# Editing an antibody Fv against UPF0102 protein KDB80_03200

The starting design is an antibody Fv that sits across a helix near the N-terminus of its target, the UPF0102 protein KDB80_03200 from a Planctomycetota bacterium. All structures and binding outcomes here are predictions, with no measured affinities behind them.

Target: MTPPPRRAKAPRSELGAAGEELAATRLRASGYRIVARNLRTRIAEIDILARRRRLWVAVEVKTRRGPVAPERTVDPRQLERLADALRALAPSLAPRPRSLRVDVVAITVPVPDSDPELWHFPGDAFPPDG

Starting design: VH: EVQLVESGGGLVQPGRSLKLSCLASGSTLSDYFMKWIRQAPGKGLEWVASIDAGDGDTYYADTVKGRFTISRDNARNTLYLQMTSLRSEDTALYYCAATPTYKYKGAIAFWGPGTVVTVSS VL: EIVLTQSPTTMAASPGEKVTLNCLASSSVYSVTWYQQKSGASPKLWIYGTSNLASGVPNRFSGSGSGTSYSLAISSMEAEDVATYYCLHLSLNLRYTFGAGTKLELK

Backbone model:
Amino acid sequence: MTPPPRRAKAPRSELGAAGEELAATRLRASGYRIVARNLRTRIAEIDILARRRRLWVAVEVKTRRGPVAPERTVDPRQLERLADALRALAPSLAPRPRSLRVDVVAITVPVPDSDPELWHFPGDAFPPDG
Amino acid sequence: EVQLVESGGGLVQPGRSLKLSCLASGSTLSDYFMKWIRQAPGKGLEWVASIDAGDGDTYYADTVKGRFTISRDNARNTLYLQMTSLRSEDTALYYCAATPTYKYKGAIAFWGPGTVVTVSS
Amino acid sequence: EIVLTQSPTTMAASPGEKVTLNCLASSSVYSVTWYQQKSGASPKLWIYGTSNLASGVPNRFSGSGSGTSYSLAISSMEAEDVATYYCLHLSLNLRYTFGAGTKLELK
Repeated sequence: MTPPPRRAKAPRSELGAAGEELAATRLRASGYRIVARNLRTRIAEIDILARRRRLWVAVEVKTRRGPVAPERTVDPRQLERLADALRALAPSLAPRPRSLRVDVVAITVPVPDSDPELWHFPGDAFPPDG
Repeated sequence: EVQLVESGGGLVQPGRSLKLSCLASGSTLSDYFMKWIRQAPGKGLEWVASIDAGDGDTYYADTVKGRFTISRDNARNTLYLQMTSLRSEDTALYYCAATPTYKYKGAIAFWGPGTVVTVSS
Repeated sequence: EIVLTQSPTTMAASPGEKVTLNCLASSSVYSVTWYQQKSGASPKLWIYGTSNLASGVPNRFSGSGSGTSYSLAISSMEAEDVATYYCLHLSLNLRYTFGAGTKLELK
């Protein structure tokens, strides 16, 4: 059987790559295990797949320069696609998921050369079956 | 993976210009964030310039901003560094370097052998 | 701007000795990358994301650190480890900063 074709995607920016590394570092410091990065599925690309015990989390990372309100980084359609992708992955994950979640990590550099600010928006947990 | 070969170095007088090239093979430049890194004789590594893979945004070290221009030609799979108003402190071995967009967590992973630029009166 | 200060500038170690090379950032950074450069050669990616060994790097190498303080360690020095080691950070202002390097020599 031929694997599904990879979703075509524009090359990522270097700002985005640096932001994902910061996000992964902060998630590890918060007790998450990073299982995969930039995971392509038929439905969506998952920036960070993380786990804490039997909770599996698809994390969308948004990195921006300038004074951008963190709550305006959320795209509900993208979050729905990530939830669908995570449900599709769940049967293949080990240890078996007891719950799933989609999170957003927003990173801003509000003033040039300032320290980055990171905001973590956990979603609602949901079961792997639906 | 990608292999990088620089050319265009040489001996030039202060105030003159020089254009470096870096030919990539084995992979397409668009899969990489491309960089120029330099190393003065007996000194450490210094970042010079970067160009993003997709949108082509460019970034420069303060020491070269306004004098150097990084660019690429995806059809020729070649990266360039146009250097103008050269100074003696620009004397270095210039490396072409690549960061894969999909691995090594954004680290610079591939380096060419470098091309020597000497700025001397 | 972030400055990375590597110490010591030069270190000599006998075969079998434990080696620790330090990289101190002027303010908190989220990760550090390490490069090995042998005399006359291009740098090689050695450790990325603070602690991940690049392909082909012997398991006697390790990386660690957080905040401002990072290190590269060799559990047992070997002759082939003679090189200069550079730490690197990429800021979210997309500037790359290298440390000045630590030259590791065989005692």

Numbering is sequential along each chain, and antibody residues are marked heavy or light. Target E14 is the hub, forming a salt bridge with heavy K35 and a hydrogen bond with light Y96. Light Y30 lies farther along the helix, while CDR-L3 reaches the loop carrying target D113.

## Round 1: light N93G

Light N93, in CDR-L3, rests against target D113 and hydrogen-bonds to its backbone. With glycine, computed binding goes down sharply, and no reliable pose emerges. Losing the amide probably removes an anchor, and glycine may also loosen the loop.

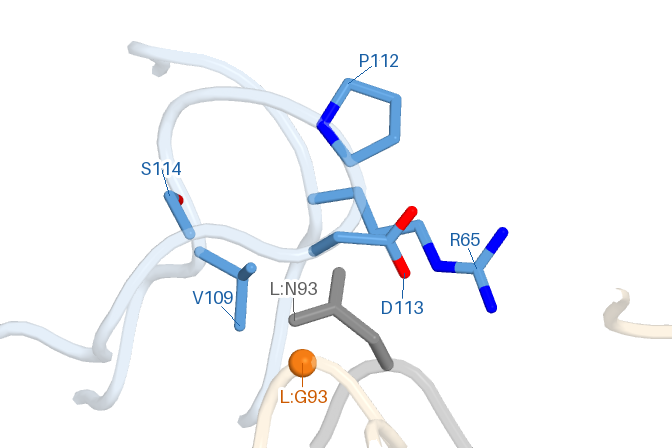
Light N93G near target P112, D113 and S114, with the old side chain gray, the new orange and target residues blue. Only one of the repeated predictions is pictured each time, with dashes for its possible hydrogen bonds; only those that persist from model to model count as bonds in the text.

## Round 2: light L92Y

Light L92 fits among target L15, A18, V109 and P116. The calculation strongly disfavors tyrosine and cannot place the antibody with confidence. This hydrophobic patch likely has too little room for a large, polar-tipped ring.

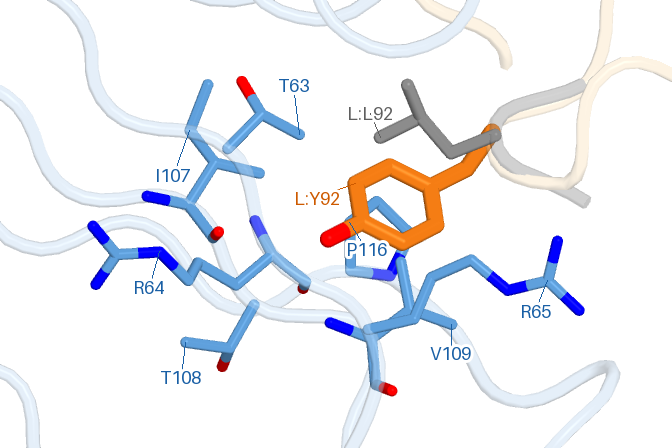
Light L92Y laid onto the earlier pose, near target R65, V109 and P116.

## Round 3: heavy D52P, light L90Y, light R95K

Heavy D52, in CDR-H2, hydrogen-bonds to the backbone of target E14. Light L90 touches that same glutamate, and light R95 forms a salt bridge with target D113. Computed binding drops steeply, leaving no trustworthy pose. Proline cannot keep the hydrogen bond and tyrosine may crowd the site, but the three effects cannot be separated.

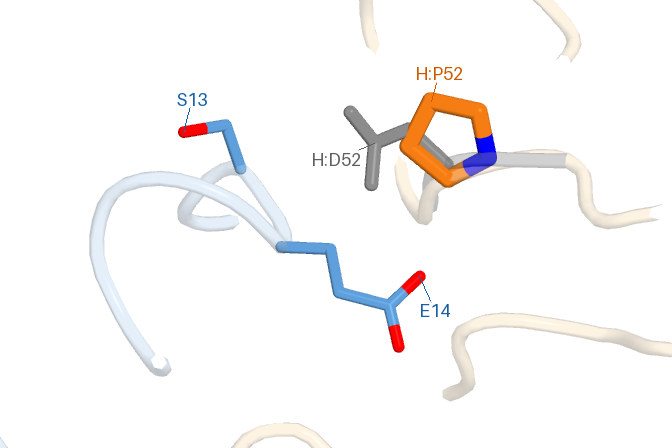
Heavy D52P laid onto the earlier pose, beside target S13 and E14.

## Round 4: light R95Y

This edit replaces only the arginine paired with target D113. Computed binding goes down. Tyrosine finds no lasting contact, light Y30 and N93 lose their hydrogen bonds to target T25 and D113, and light L90 leaves target E14. The salt bridge seems to steady the wider light-chain interface.

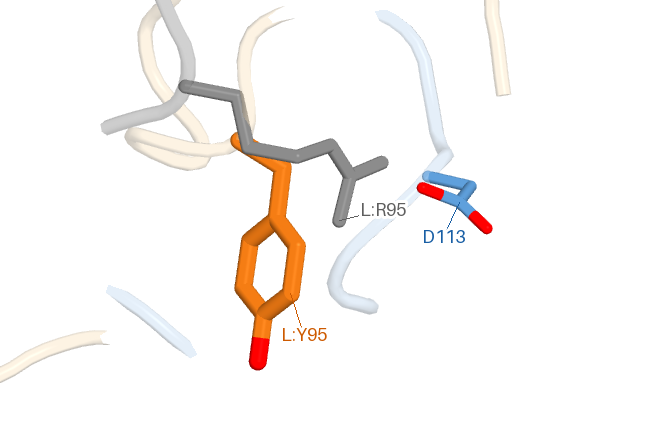
Light R95Y and target D113.

## Round 5: heavy D52G

Heavy D52 touches target S13 and bonds to the E14 backbone, though this brings two negative charges close together. Glycine is strongly disfavored, with no dependable pose. The aspartate's hydrogen bond, or its support of the loop's shape, apparently outweighs any repulsion.

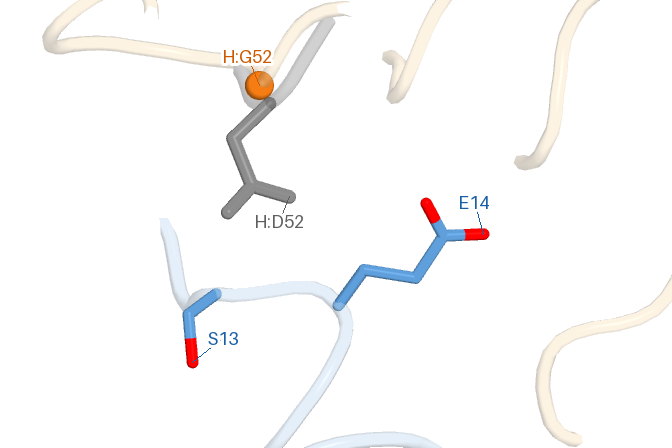
Heavy D52G superimposed on the earlier pose, with target S13 and E14.

## Round 6: light G49S

Light G49, in CDR-L2, only grazes target E21. With serine, computed binding goes up, and the edit enters the working design. The new residue hydrogen-bonds to target E21, probably because a small hydroxyl can reach the carboxylate without displacing its neighbors.

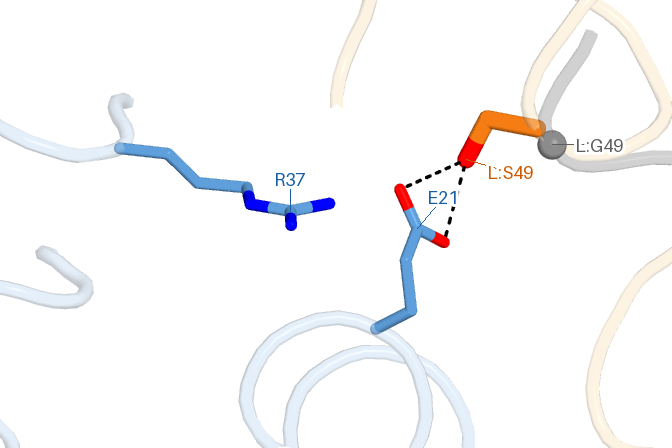
Light G49S with target E21 and R37.

## Round 7: heavy D52R, light L92V, light N93Y

Heavy D52 holds the backbone of target E14, light L92 meets target A18, V109 and P116, and light N93 now bonds to the backbones of target D113 and S114. The combination is heavily disfavored and yields no convincing pose. Arginine might complement the nearby glutamate, but disturbing three fitted contacts likely costs more.

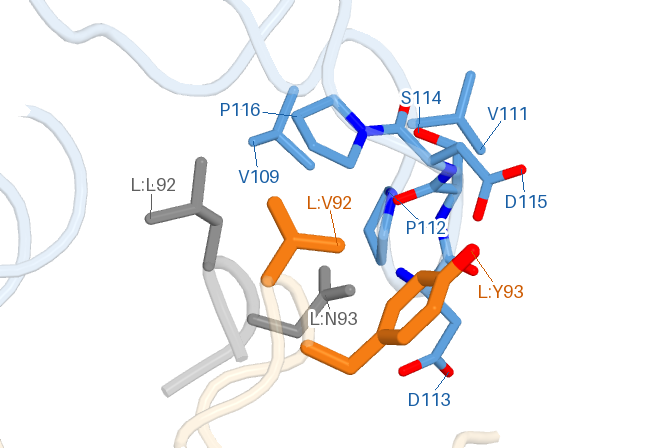
Light L92V and N93Y laid onto the earlier pose, near target V109, D113, S114 and P116.

## Round 8: heavy F33M, heavy Y102V, light Y96F

Heavy F33, in CDR-H1, lies against target R12, S13 and E14. Heavy Y102, in CDR-H3, has no consistent partner, and light Y96 hydrogen-bonds to target E14. Computed binding goes down.

Methionine keeps the old packing, valine brushes target A10 and N38, and phenylalanine touches target E14 without bonding to it. The missing hydroxyl is a plausible cause, though it is not tested alone and other contacts come and go.

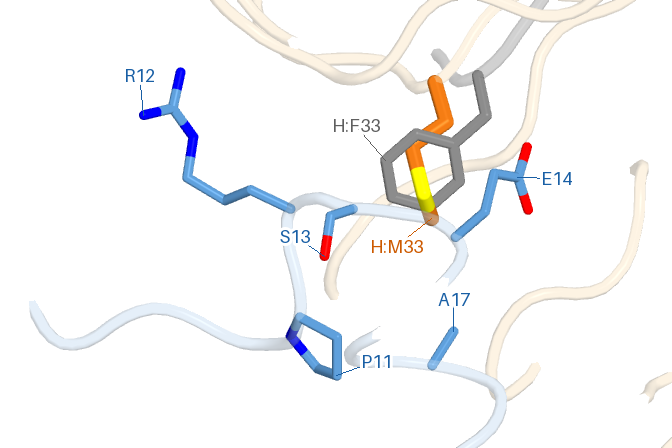
Heavy F33M beside target R12, S13 and E14.

## Round 9: heavy K105N

Heavy K105, in CDR-H3, leans on target R37, with its positive charge near both that arginine and target R28. The calculation favors asparagine, which joins the working design. The contact with target R37 remains, and light S31 gains a hydrogen bond to target E21. Relief of charge repulsion is the likely reason.

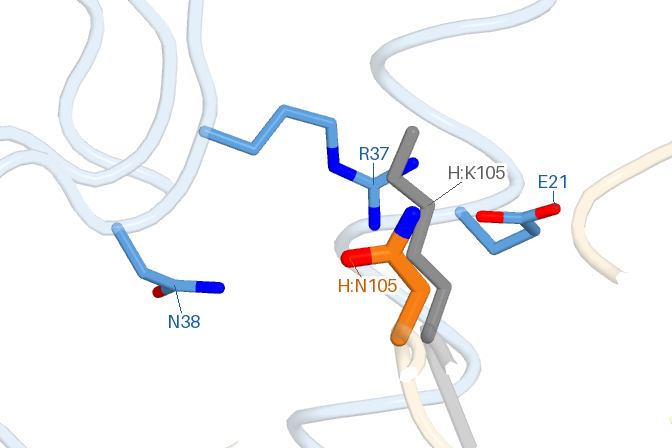
Heavy K105N with target E21, R37 and N38.

## Round 10: heavy A53V, light L94E, light R95I

Heavy A53 skims target R12, light L94 covers target E14 and L15, and light R95 pairs with target D113. Computed binding falls far, and the pose is uncertain. Putting a carboxylate beside target E14 while removing a salt bridge probably suits this acidic surface poorly, although no single edit can be blamed.

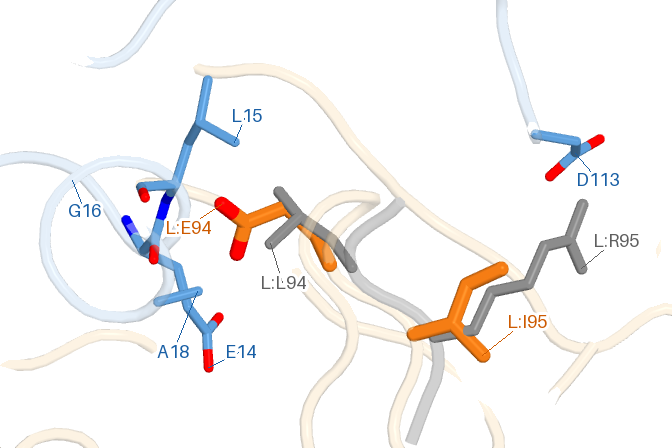
Light L94E and R95I laid onto the earlier pose, near target E14, L15 and D113.

## Round 11: heavy N105I, light Y30R, light L90T

Heavy N105 touches target R37, light Y30 in CDR-L1 spans target E21, L22 and T25, and light L90 meets target E14. The set is strongly disfavored.

The pose shifts: isoleucine moves onto target A17, A18 and E21, arginine reaches the backbone of target P116, and threonine loses touch. Light S31, S49 and N93 all lose hydrogen bonds, suggesting that the new contacts come at the expense of the overall fit.

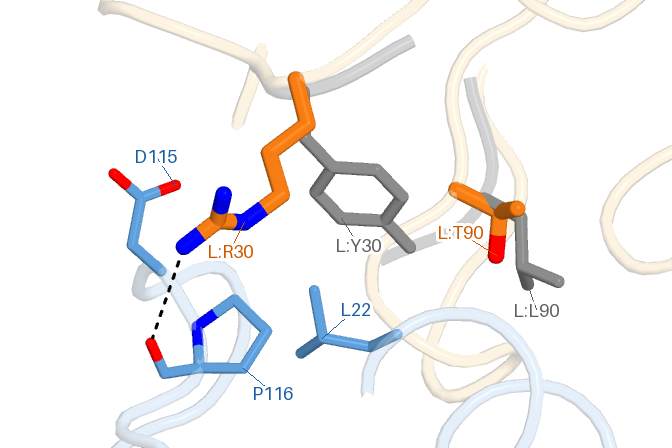
Light Y30R and L90T near target L22, D115 and P116, with the old binder laid onto the new pose.

## Round 12: heavy F33N, heavy G54V, heavy D57S

Heavy F33 lies along target R12 to E14, while heavy G54 and D57 in CDR-H2 make no regular contact. Computed binding goes up, and the working design takes all three edits.

Asparagine hydrogen-bonds to the backbone of target R12, valine covers target P11 to S13, and serine stays free. Heavy A53 and T101 gain contacts with this loop, and the close approach of like charges between heavy D52 and target E14 disappears. A closer fit to the loop probably explains the gain, though credit belongs to the set.

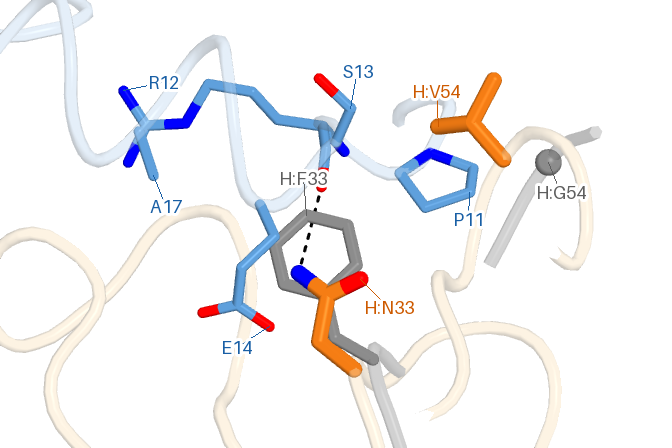
Heavy F33N and G54V with target P11, R12, S13 and E14.

## Round 13: heavy S30I, heavy N33W, light S49H

Heavy S30 scarcely reaches target P11, heavy N33 bonds to the backbone of target R12, and light S49 bonds to target E21. Computed binding goes down sharply.

Isoleucine makes no stable contact, and histidine touches target E21 without a hydrogen bond. Tryptophan keeps the backbone bond, but heavy A53 and T101 lose their new contacts. Its bulk may push the target loop away, compounding the loss at target E21.

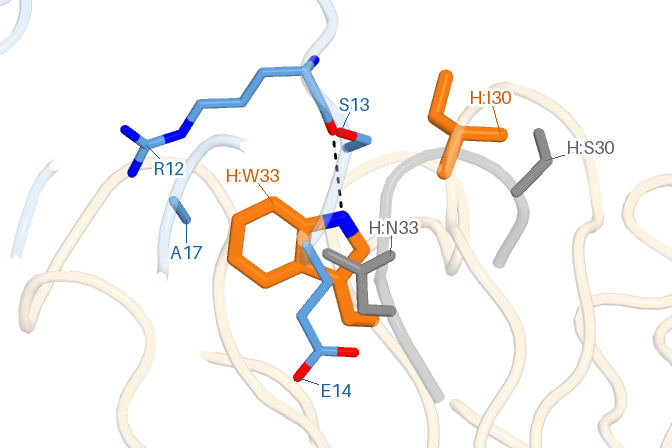
Heavy N33W and S30I near target R12, S13, E14 and A17.

## Round 14: heavy T99S, heavy Y102K, heavy G106N

In CDR-H3, heavy T99 and G106 lightly touch target E14, while heavy Y102 now lies against target K9 to R12 and N38. Computed binding is essentially unchanged, so the working design stands.

Serine has no steady partner, lysine forms a salt bridge with target E45, and asparagine hydrogen-bonds to target E14. These new bonds may be offset by the lost aromatic packing and the lysine's proximity to target R40.

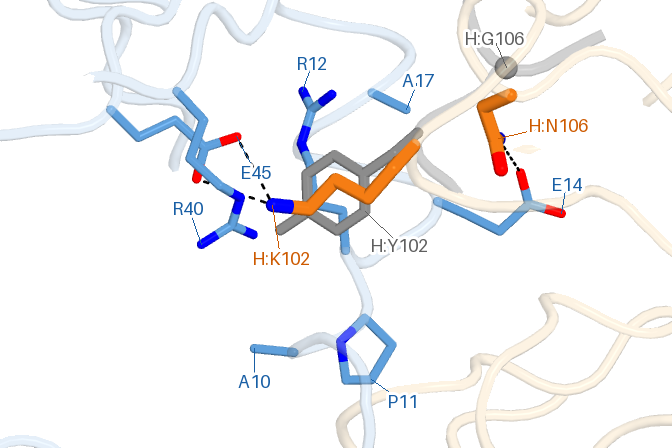
Heavy Y102K and G106N with target R12, E14, R40 and E45.

## The final design and what the target wants

The best design carries light G49S and heavy F33N, G54V, D57S and K105N. Its computed binding is far above that of the start, and its interface is confidently predicted.

Final design: VH: EVQLVESGGGLVQPGRSLKLSCLASGSTLSDYNMKWIRQAPGKGLEWVASIDAVDGSTYYADTVKGRFTISRDNARNTLYLQMTSLRSEDTALYYCAATPTYKYNGAIAFWGPGTVVTVSS VL: EIVLTQSPTTMAASPGEKVTLNCLASSSVYSVTWYQQKSGASPKLWIYSTSNLASGVPNRFSGSGSGTSYSLAISSMEAEDVATYYCLHLSLNLRYTFGAGTKLELK

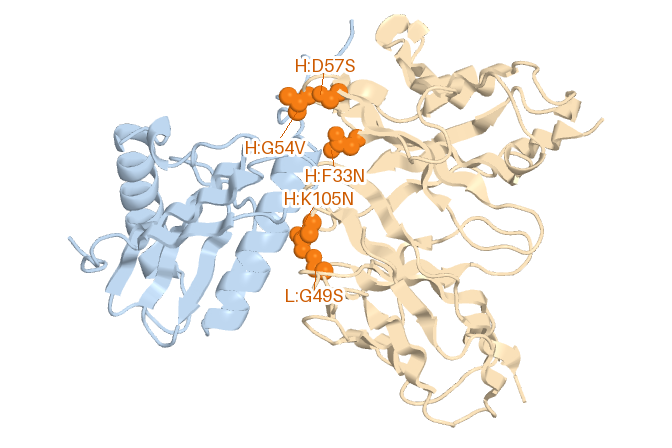
The final complex, with the target pale blue, the binder pale orange and side chains that differ from the start as orange spheres.

The predictions favor surrounding target E14 with lysine at heavy 35, tyrosine at light 96, leucines at light 90 and 94, and a backbone-binding aspartate at heavy 52. In CDR-L3, they also favor leucine at light 92 for the hydrophobic patch, with asparagine at light 93 and arginine at light 95 holding target D113.

Around that core, they favor small hydrogen-bond donors at light 31 and 49 facing target E21, tyrosine at light 30 along the helix, and a neutral polar residue at heavy 105. Asparagine at heavy 33 and valine at heavy 54, tested together, appear to suit the target's P11 to S13 loop. The calculations argue against glycine at hydrogen-bonding anchors and positive charge near target R37, and suggest avoiding extra bulk at light 92, light 49 and heavy 33, or added negative charge beside target E14.